# Designing a minibinder against an actinomycete 2Fe-2S protein

The target is a protein from Actinomycetes that contains a 2Fe-2S iron-sulfur cluster binding domain. The sequence used here may represent just one domain of it.

Target sequence: MRTINFTLADGTVRTVEGADGESLMRIALGNDVPGIIGECGGELSCGTCHVYVDAQWTGKLPPQSADEADLMDMMDSYRPEASRLGCQIRACAELDGLTVEVAPDN

Starting sequence of the 72-residue binder: NRLRERLIRIFRERFGELEQSRSMRRVYEIFMKRLREELEEAESEEEMRRIFREIFRKMRRFYRRWLRRRRQ

Modelled complex:
């Protein structure tokens, strides 16, 4: 089990556990993290799992696919240095303790 | 502006069925919102056409993926 820290809109932190290979979106939904909706069930098409990845962690993530980048670029809340879709990030040993902020436009 | 309205209509005619899709409705709304905003801010018809081509190309890629998934 891996630890994921979700900072919410009100500034509080939800610390949850997820299994290796689970996406952050599914981990958040399974733990009722406010602000993560996942309307499309993990497909790259909904934009409802947007998070800002804390700066210490951005270099450890896989690169965005072109489709992720194109969708994110269309969103008003996009931050090029931090924005990711939670369905595109999977828990693993290298990301144990990962810290993200739930974005406002989910 | 007549060009702006025409370009928005073309986009809706091509991709508007996505409004009925649970998986794609929000993506369509995001793209349409961005298109309207950028067309409103564009300073020339050449810029409007460039904006439209870029956004249309991206939306079409998502639309084609959605069509493939429906076939399973």
């Amino acid at each position: 089990m891996r630890t994921i820290n979700f900072t919410l809109a009100d500034g509080t932190v939800r610390t949850v556990e997820g299994a290796d290979g689970e996406s952050l979106m599914r981990i958040a939904l399974g733990n009722d993290v406010p602000g993560i909706i996942g309307e499309c069930g993990g497909e790259l098409s909904c934009g409802t799992c947007h998070v800002y990845v804390d700066a210490q962690w951005t270099g450890k993530l896989p690169p965005q696919s072109a489709d992720e980048a194109d969708l994110m670029d269309m969103m008003d809340s996009y931050r090029p240095e931090a924005s990711r879709l939670g369905c595109q990030i999977r828990a693993c040993a290298e990301l144990d303790g990962l810290t993200v902020e739930v974005a406002p436009d989910n | 502006n007549r060009l702006r309205e025409r370009l928005i209509r073309i986009f809706r005619e091509r991709f508007g069925e996505l409004e009925q899709s649970r998986s794609m409705r929000r993506v369509y709304e995001i793209f349409m919102k961005r298109l309207r905003e950028e067309l409103e801010e564009a300073e020339s018809e050449e810029e409007m056409r460039r904006i439209f081509r870029e956004i249309f190309r991206k939306m079409r890629r998502f639309y084609r993926r959605w069509l493939r998934r429906r076939r399973q």

The site on the target has a helical part, where L71 and M74 lie among the acidic D67, D70 and D73. Around it are loops carrying E39, C40, E43 to C46, T48, M75, D76 and D105. The binder approaches with its second and third helices and the loop leading into helix 2.

Nothing here has been tested at the bench, and every structure and every effect on binding is a model's prediction. Each mutant is made from the current lead, the best design up to that point, and compared with it.

## The target's S45 loop and neighbouring helix

With F62Y, the predicted association of the binder with the target deteriorates. In the starting design, F62 of helix 3 rests against the target's D67. Tyrosine adds a hydroxyl that may be awkward to accommodate there, but the mutant cannot be placed reliably, so the cause is uncertain.

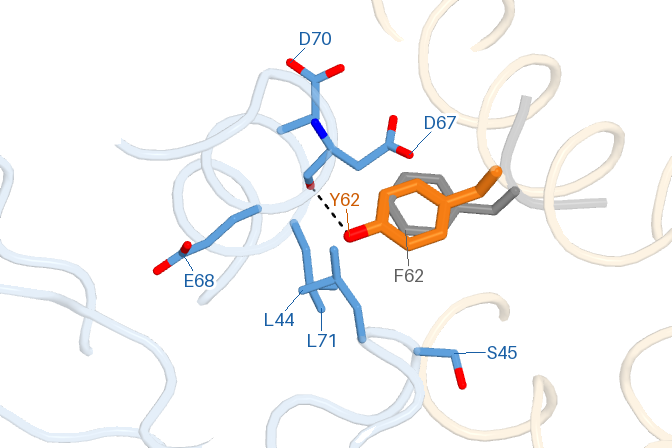
The binder's F62Y edit, with the old side chain in gray, the new one in orange and target residues, including D67 and L71, in blue. In every panel, a dashed line is a polar contact in that particular model; the text goes by what most predictions agree on, which may be fewer bonds.

All told, the M24W mutant is predicted to bind much more strongly, and it becomes the current lead. Methionine at this loop position only grazes the target's S45, whereas tryptophan lies against it. The binder's V27 also gains a backbone-to-backbone hydrogen bond with S45, and its R65 bonds to the target's E43 backbone. Contact with the target's L71 passes from V27 to F31. The broad indole ring plausibly steadies the loop and helps seat both helices.

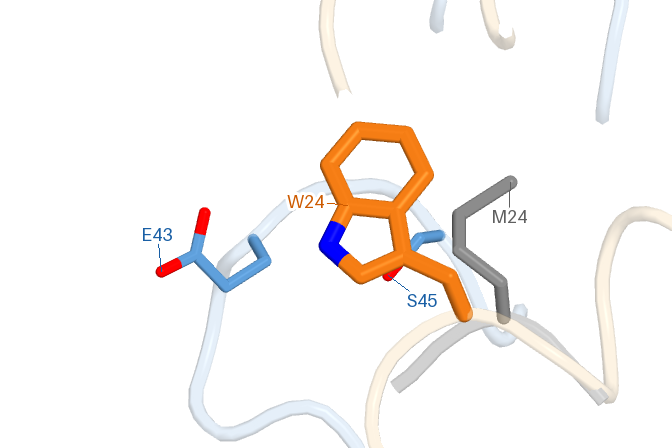
M24W in the binder, beside the target's E43 and S45.

Judged against the current lead, V27T has a looser predicted hold. Threonine at this helix 2 position still touches the target's S45 and hydrogen-bonds to its backbone. However, the bond between the two backbones disappears, as does the contact of the binder's F31 with the target's L71. Although the two side chains are similar in shape, a hydroxyl may suit this closely packed spot less well than a methyl.

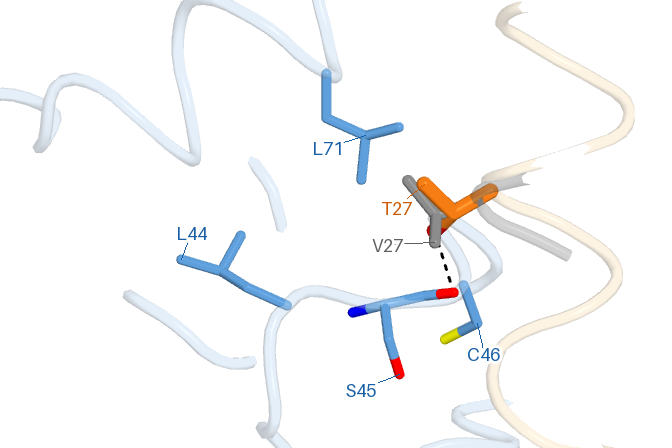
V27T in the binder, with the target's L44, S45, C46 and L71.

## Along the binder's helix 2

With E40R, the modelled association deteriorates sharply. The binder's E40 has no lasting contact with the target, and no dependable complex emerges for the mutant, so contacts cannot explain the result. One possibility is that another positive charge unsettles an already arginine-rich binder.

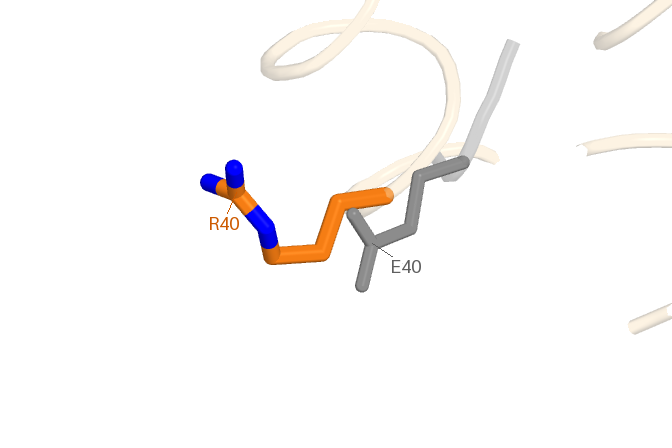
E40R in the binder, with no target residue near enough to be drawn.

The F31L mutant is predicted to bind far more weakly. The binder's F31 covers the target's L71 and M74, a nonpolar patch on an otherwise acidic helix. With leucine, the binder's position becomes uncertain. Leucine is hydrophobic too, which suggests that the patch calls for the particular size and flat shape of a phenyl ring.

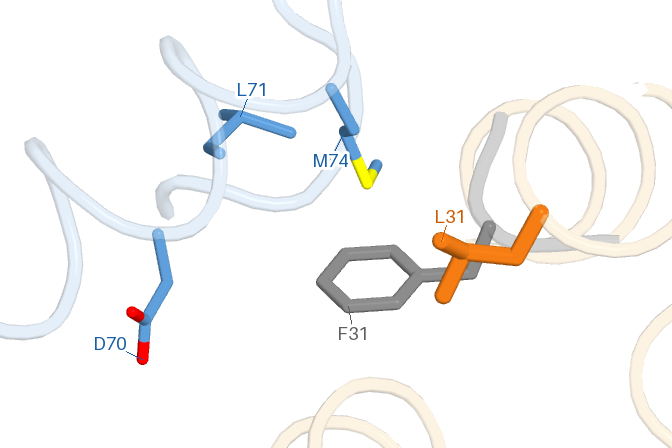
F31L in the binder, facing the target's D70, L71 and M74.

Against the current lead, R26T's computed hold is much looser. The binder's R26 lies along the target's C46 and T48 and hydrogen-bonds to the D105 backbone. Threonine keeps the C46 contact and finds a hydrogen bond to the target's E39, but reaches neither T48 nor D105. Arginine's length probably matters because it ties separate target loops to the binder.

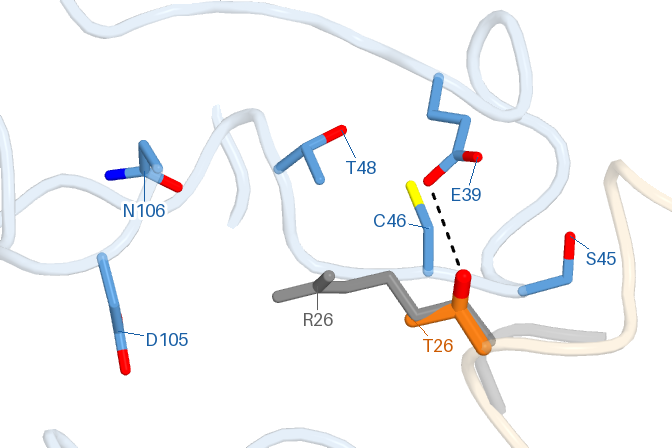
R26T in the binder, among the target's E39, C46, T48 and D105.

With F31W, the predicted association worsens greatly. Tryptophan offers more aromatic surface to the target's L71 and M74, yet yields no trustworthy arrangement of the complex. Taken with the leucine result, this points to a closely fitted space that neither a smaller nor a larger hydrophobe fills well.

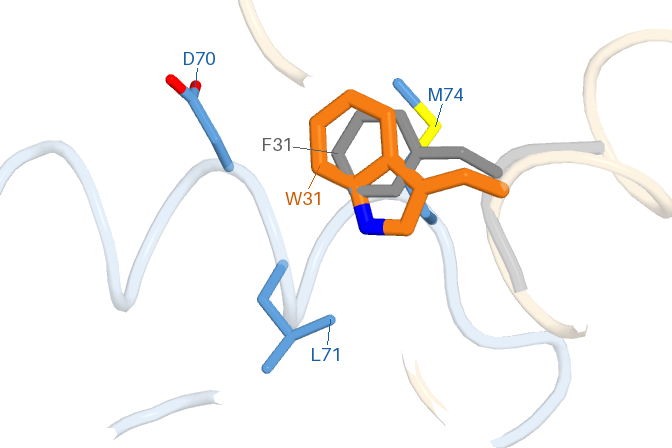
F31W in the binder, opposite the target's D70, L71 and M74.

## Polar contacts around the rim

Overall, the S23N mutant is predicted to bind more strongly, and it replaces the current lead. Serine in the binder's loop contributes a backbone hydrogen bond to the target's S45. Asparagine preserves it, reaches the target's C40 and hydrogen-bonds to E43, while the binder's V27 regains the target's L71. The E43 bond does not persist in later models, so the benefit may lie more in the fit of a compact amide against C40.

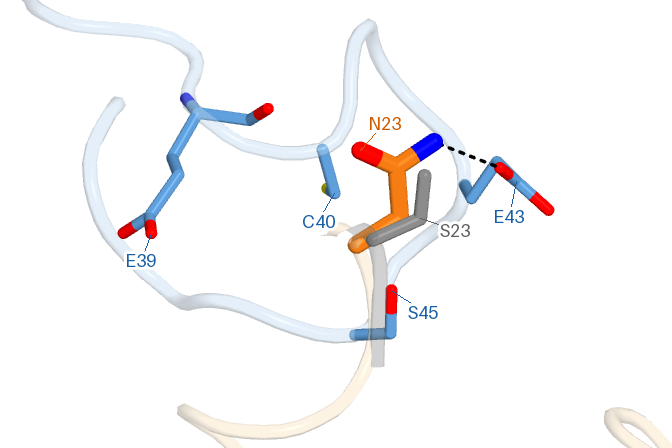
S23N in the binder, near the target's E39, C40, E43 and S45.

Compared with the current lead, E37K/R60E has a firmer predicted hold, and both edits are carried forward. The binder's E37, on helix 2, sits near the like-charged D76 of the target. Lysine removes that pairing without forming a steady contact of its own. Position 60, on helix 3, has no regular target contact before or after. Relief of repulsion is a reasonable explanation, although neither edit is tested alone.

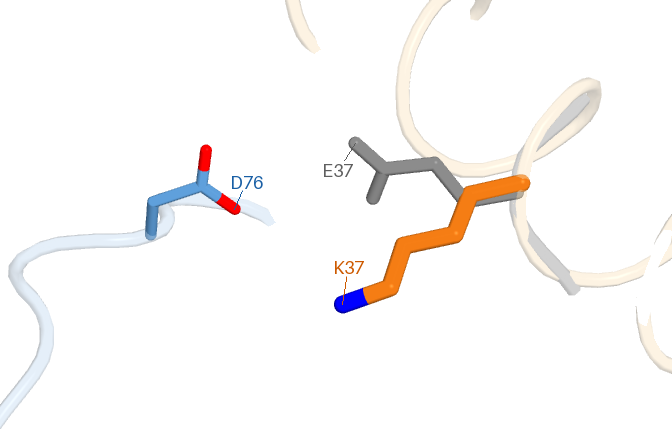
The binder's E37K edit, shown with the target's D76.

With K58Q/R69E, the modelled association deteriorates severely. Both edits affect salt bridges from helix 3, which join K58 to the target's D70 and R69 to its E43. Glutamine removes one positive charge and glutamate reverses the other, which would be expected to suit an acidic surface poorly. The mutant has no well-defined placement, and the two effects cannot be separated.

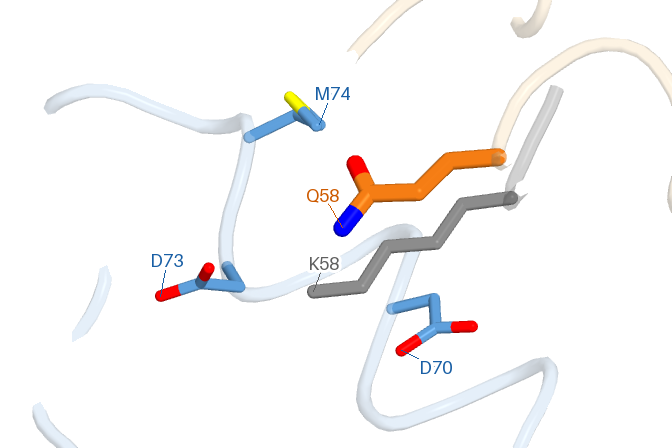
The binder's K58Q edit, with the target's D70, D73 and M74.

## The target's helical face and flanking loop

All told, F31K is predicted to bind far more weakly. It exchanges the ring over the target's L71 and M74 for a flexible, charged chain, and the binder no longer docks convincingly. Despite the aspartates nearby, lysine probably supplies too little nonpolar surface and is costly to bury.

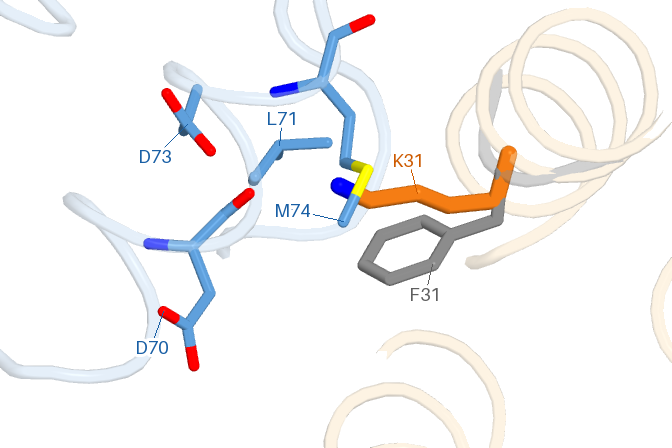
The binder's F31K mutant laid onto the earlier design's pose, with the target's D70, L71, D73 and M74.

Judged against the current lead, the computed hold of N23Y/F62L is much looser. Tyrosine spreads over the target's E39, C40 and S45 but gives up the backbone hydrogen bond to S45. The binder's V27 loses its own bond to S45, and R25 its salt bridge to the target's E39. Meanwhile, leucine at 62 touches only the target's D67, where phenylalanine now also reaches L71. Either a displaced loop or thinner packing could be responsible.

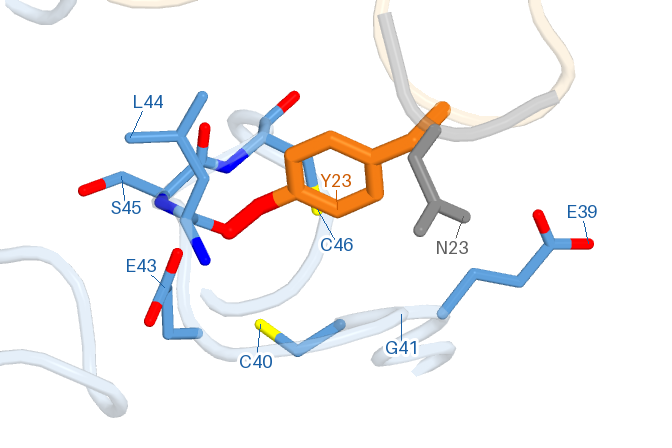
The binder's N23Y edit, with the target's E39, C40, E43 and S45.

With K58R, the predicted association deteriorates markedly, even though the charge is conserved. Lysine rests on the target's D70 and forms a salt bridge with it. Arginine does the same, and adds a hydrogen bond to the D70 backbone, a salt bridge to D73 and packing against M74. The binder's F62 shifts from the target's D67 to D70, hinting at a repositioned helix 3, but the contacts do not account for so large a decline.

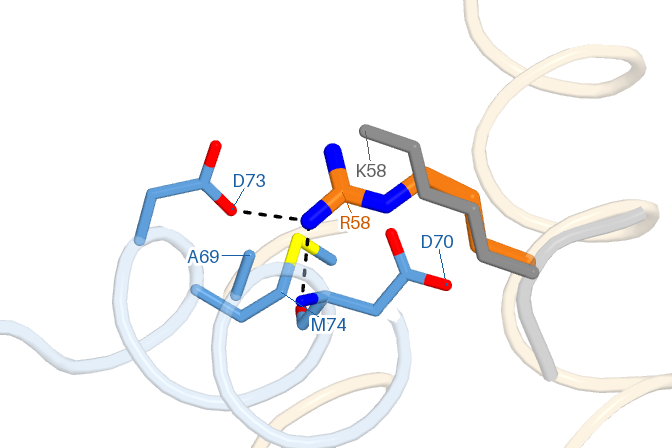
K58R in the binder, beside the target's D70, D73 and M74.

The N23H mutant is expected to bind much more weakly. Histidine retains the contact with the target's C40 and bonds to the E39 backbone, but loses the backbone hydrogen bond to S45. The binder's R25 also parts from the target's E39. Both losses occur in the tyrosine-containing mutant too, suggesting that a ring at 23 pushes the loop out of alignment.

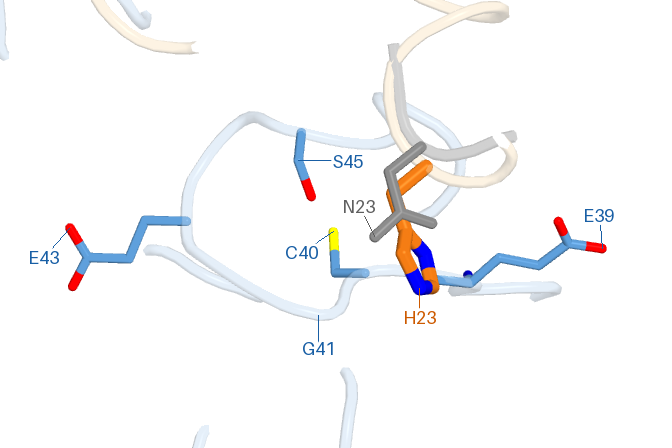
N23H in the binder, next to the target's E39, C40, E43 and S45.

Relative to the current lead, W24L/F62Y has a far looser predicted hold. Leucine makes only glancing contact with the target's S45. The binder also loses the contact of N23 with the target's C40, the backbone bond of V27 to S45 and the packing of F31 on L71. Tyrosine at 62 keeps the target's D67 and L71 and adds a hydrogen bond to the L44 backbone. Much of this reverses the changes seen with M24W, but F62Y is unfavorable alone in the starting design, so both edits may contribute.

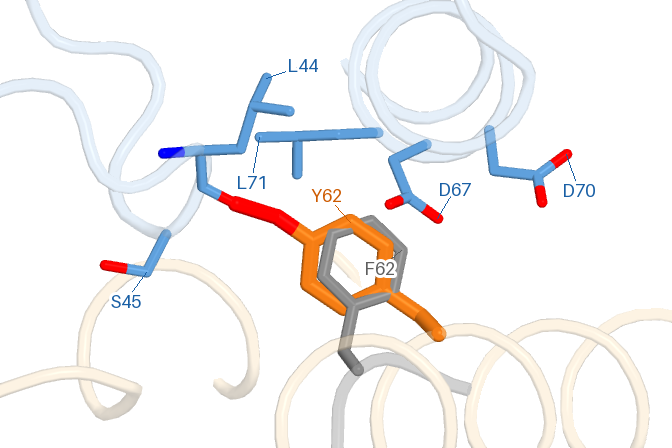
The binder's F62Y edit, with the target's L44, S45, D67 and L71.

With R34L, the modelled association weakens greatly. The binder's R34, on helix 2, lies against the target's M74 and hydrogen-bonds to the backbone of D73 and M74, near the end of their helix. Leucine preserves the packing but has no side-chain donor for those carbonyls. The binder's F31 also slips off the target's L71, so the arginine probably helps hold the neighbouring hydrophobic contact in place.

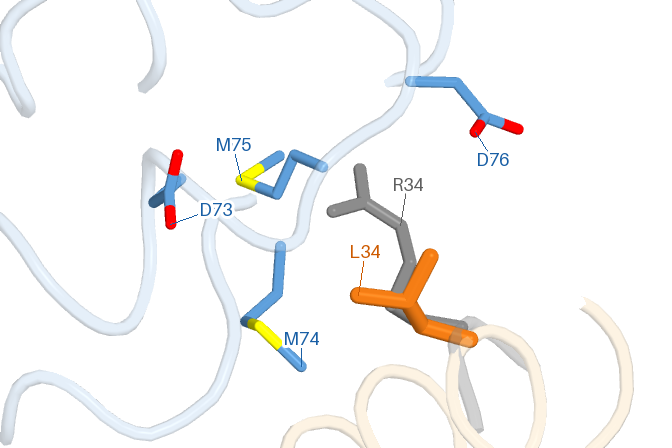
R34L in the binder, with the target's D73, M74, M75 and D76.

On the whole, R61L/F62V is predicted to bind far more weakly. The binder's R61 forms salt bridges to the target's D67 and D70, whereas leucine merely brushes D70. Valine at 62 loses phenylalanine's contacts with the target's D67 and L71, and the binder's V27 and F31 leave L71 as well. Charge pairing and packing are lost together, so their shares are unknown.

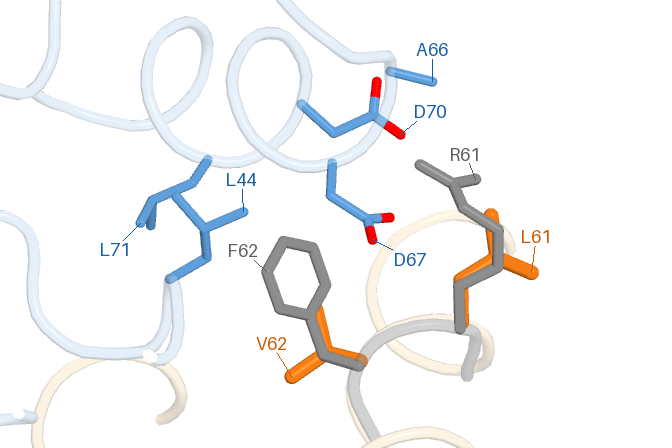
R61L/F62V in the binder, facing the target's D67, D70 and L71.

Set against the current lead, W24H's predicted hold is looser. Histidine lies against the target's S45 just as tryptophan does, so the contacts alone do not explain the difference. Its smaller, more polar ring may cover the target's loop less effectively.

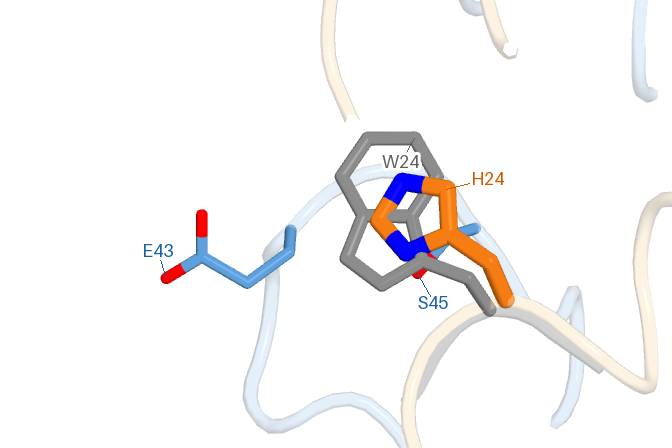
W24H in the binder, near the target's E43 and S45.

## What the target wants from a binder

The best design carries S23N/M24W/E37K/R60E. It has a confidently modelled interface and is predicted to bind far better than the starting design.

Final sequence: NRLRERLIRIFRERFGELEQSRNWRRVYEIFMKRLRKELEEAESEEEMRRIFREIFRKMERFYRRWLRRRRQ

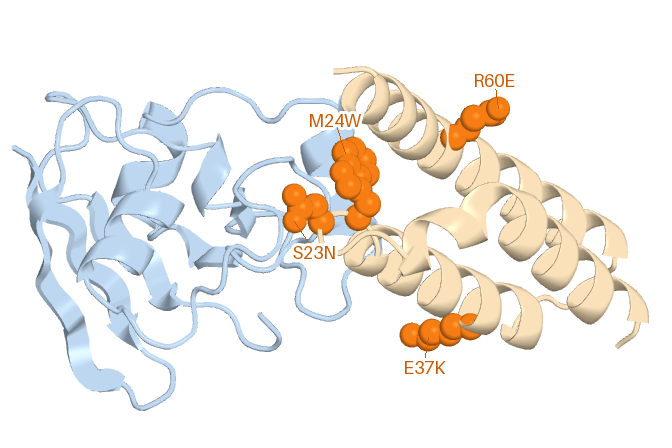
The whole final complex, with the target in pale blue, the binder in pale orange and the side chains that differ from the start as orange spheres.

The predictions favor a binder that grips the target's S45 loop while covering its L71 and M74. At the loop, they prefer a compact amide at binder position 23, a large aromatic at 24 and valine at 27, with backbone hydrogen bonds from 23 and 27 to S45. On the helix, they prefer phenylalanine at 31 and 62, alongside I30, which also covers the target's M75.

Around this core, the models favor long, basic side chains. The binder's R26 and R34 bond to the target's backbone, while K58, R61, R65 and R69 meet its acidic D70, D67 and E43. The untested R25 and K33 pair with the target's E39 and D76.

The predictions argue against rings at 23, smaller residues at 24, a hydroxyl at 27, shortening R26 or R34, replacing either phenylalanine, and probably placing an acid near the target's D76. They also caution against treating positive charge or extra contacts as gains in themselves, since E40R and K58R both fare much worse than the designs they are made from.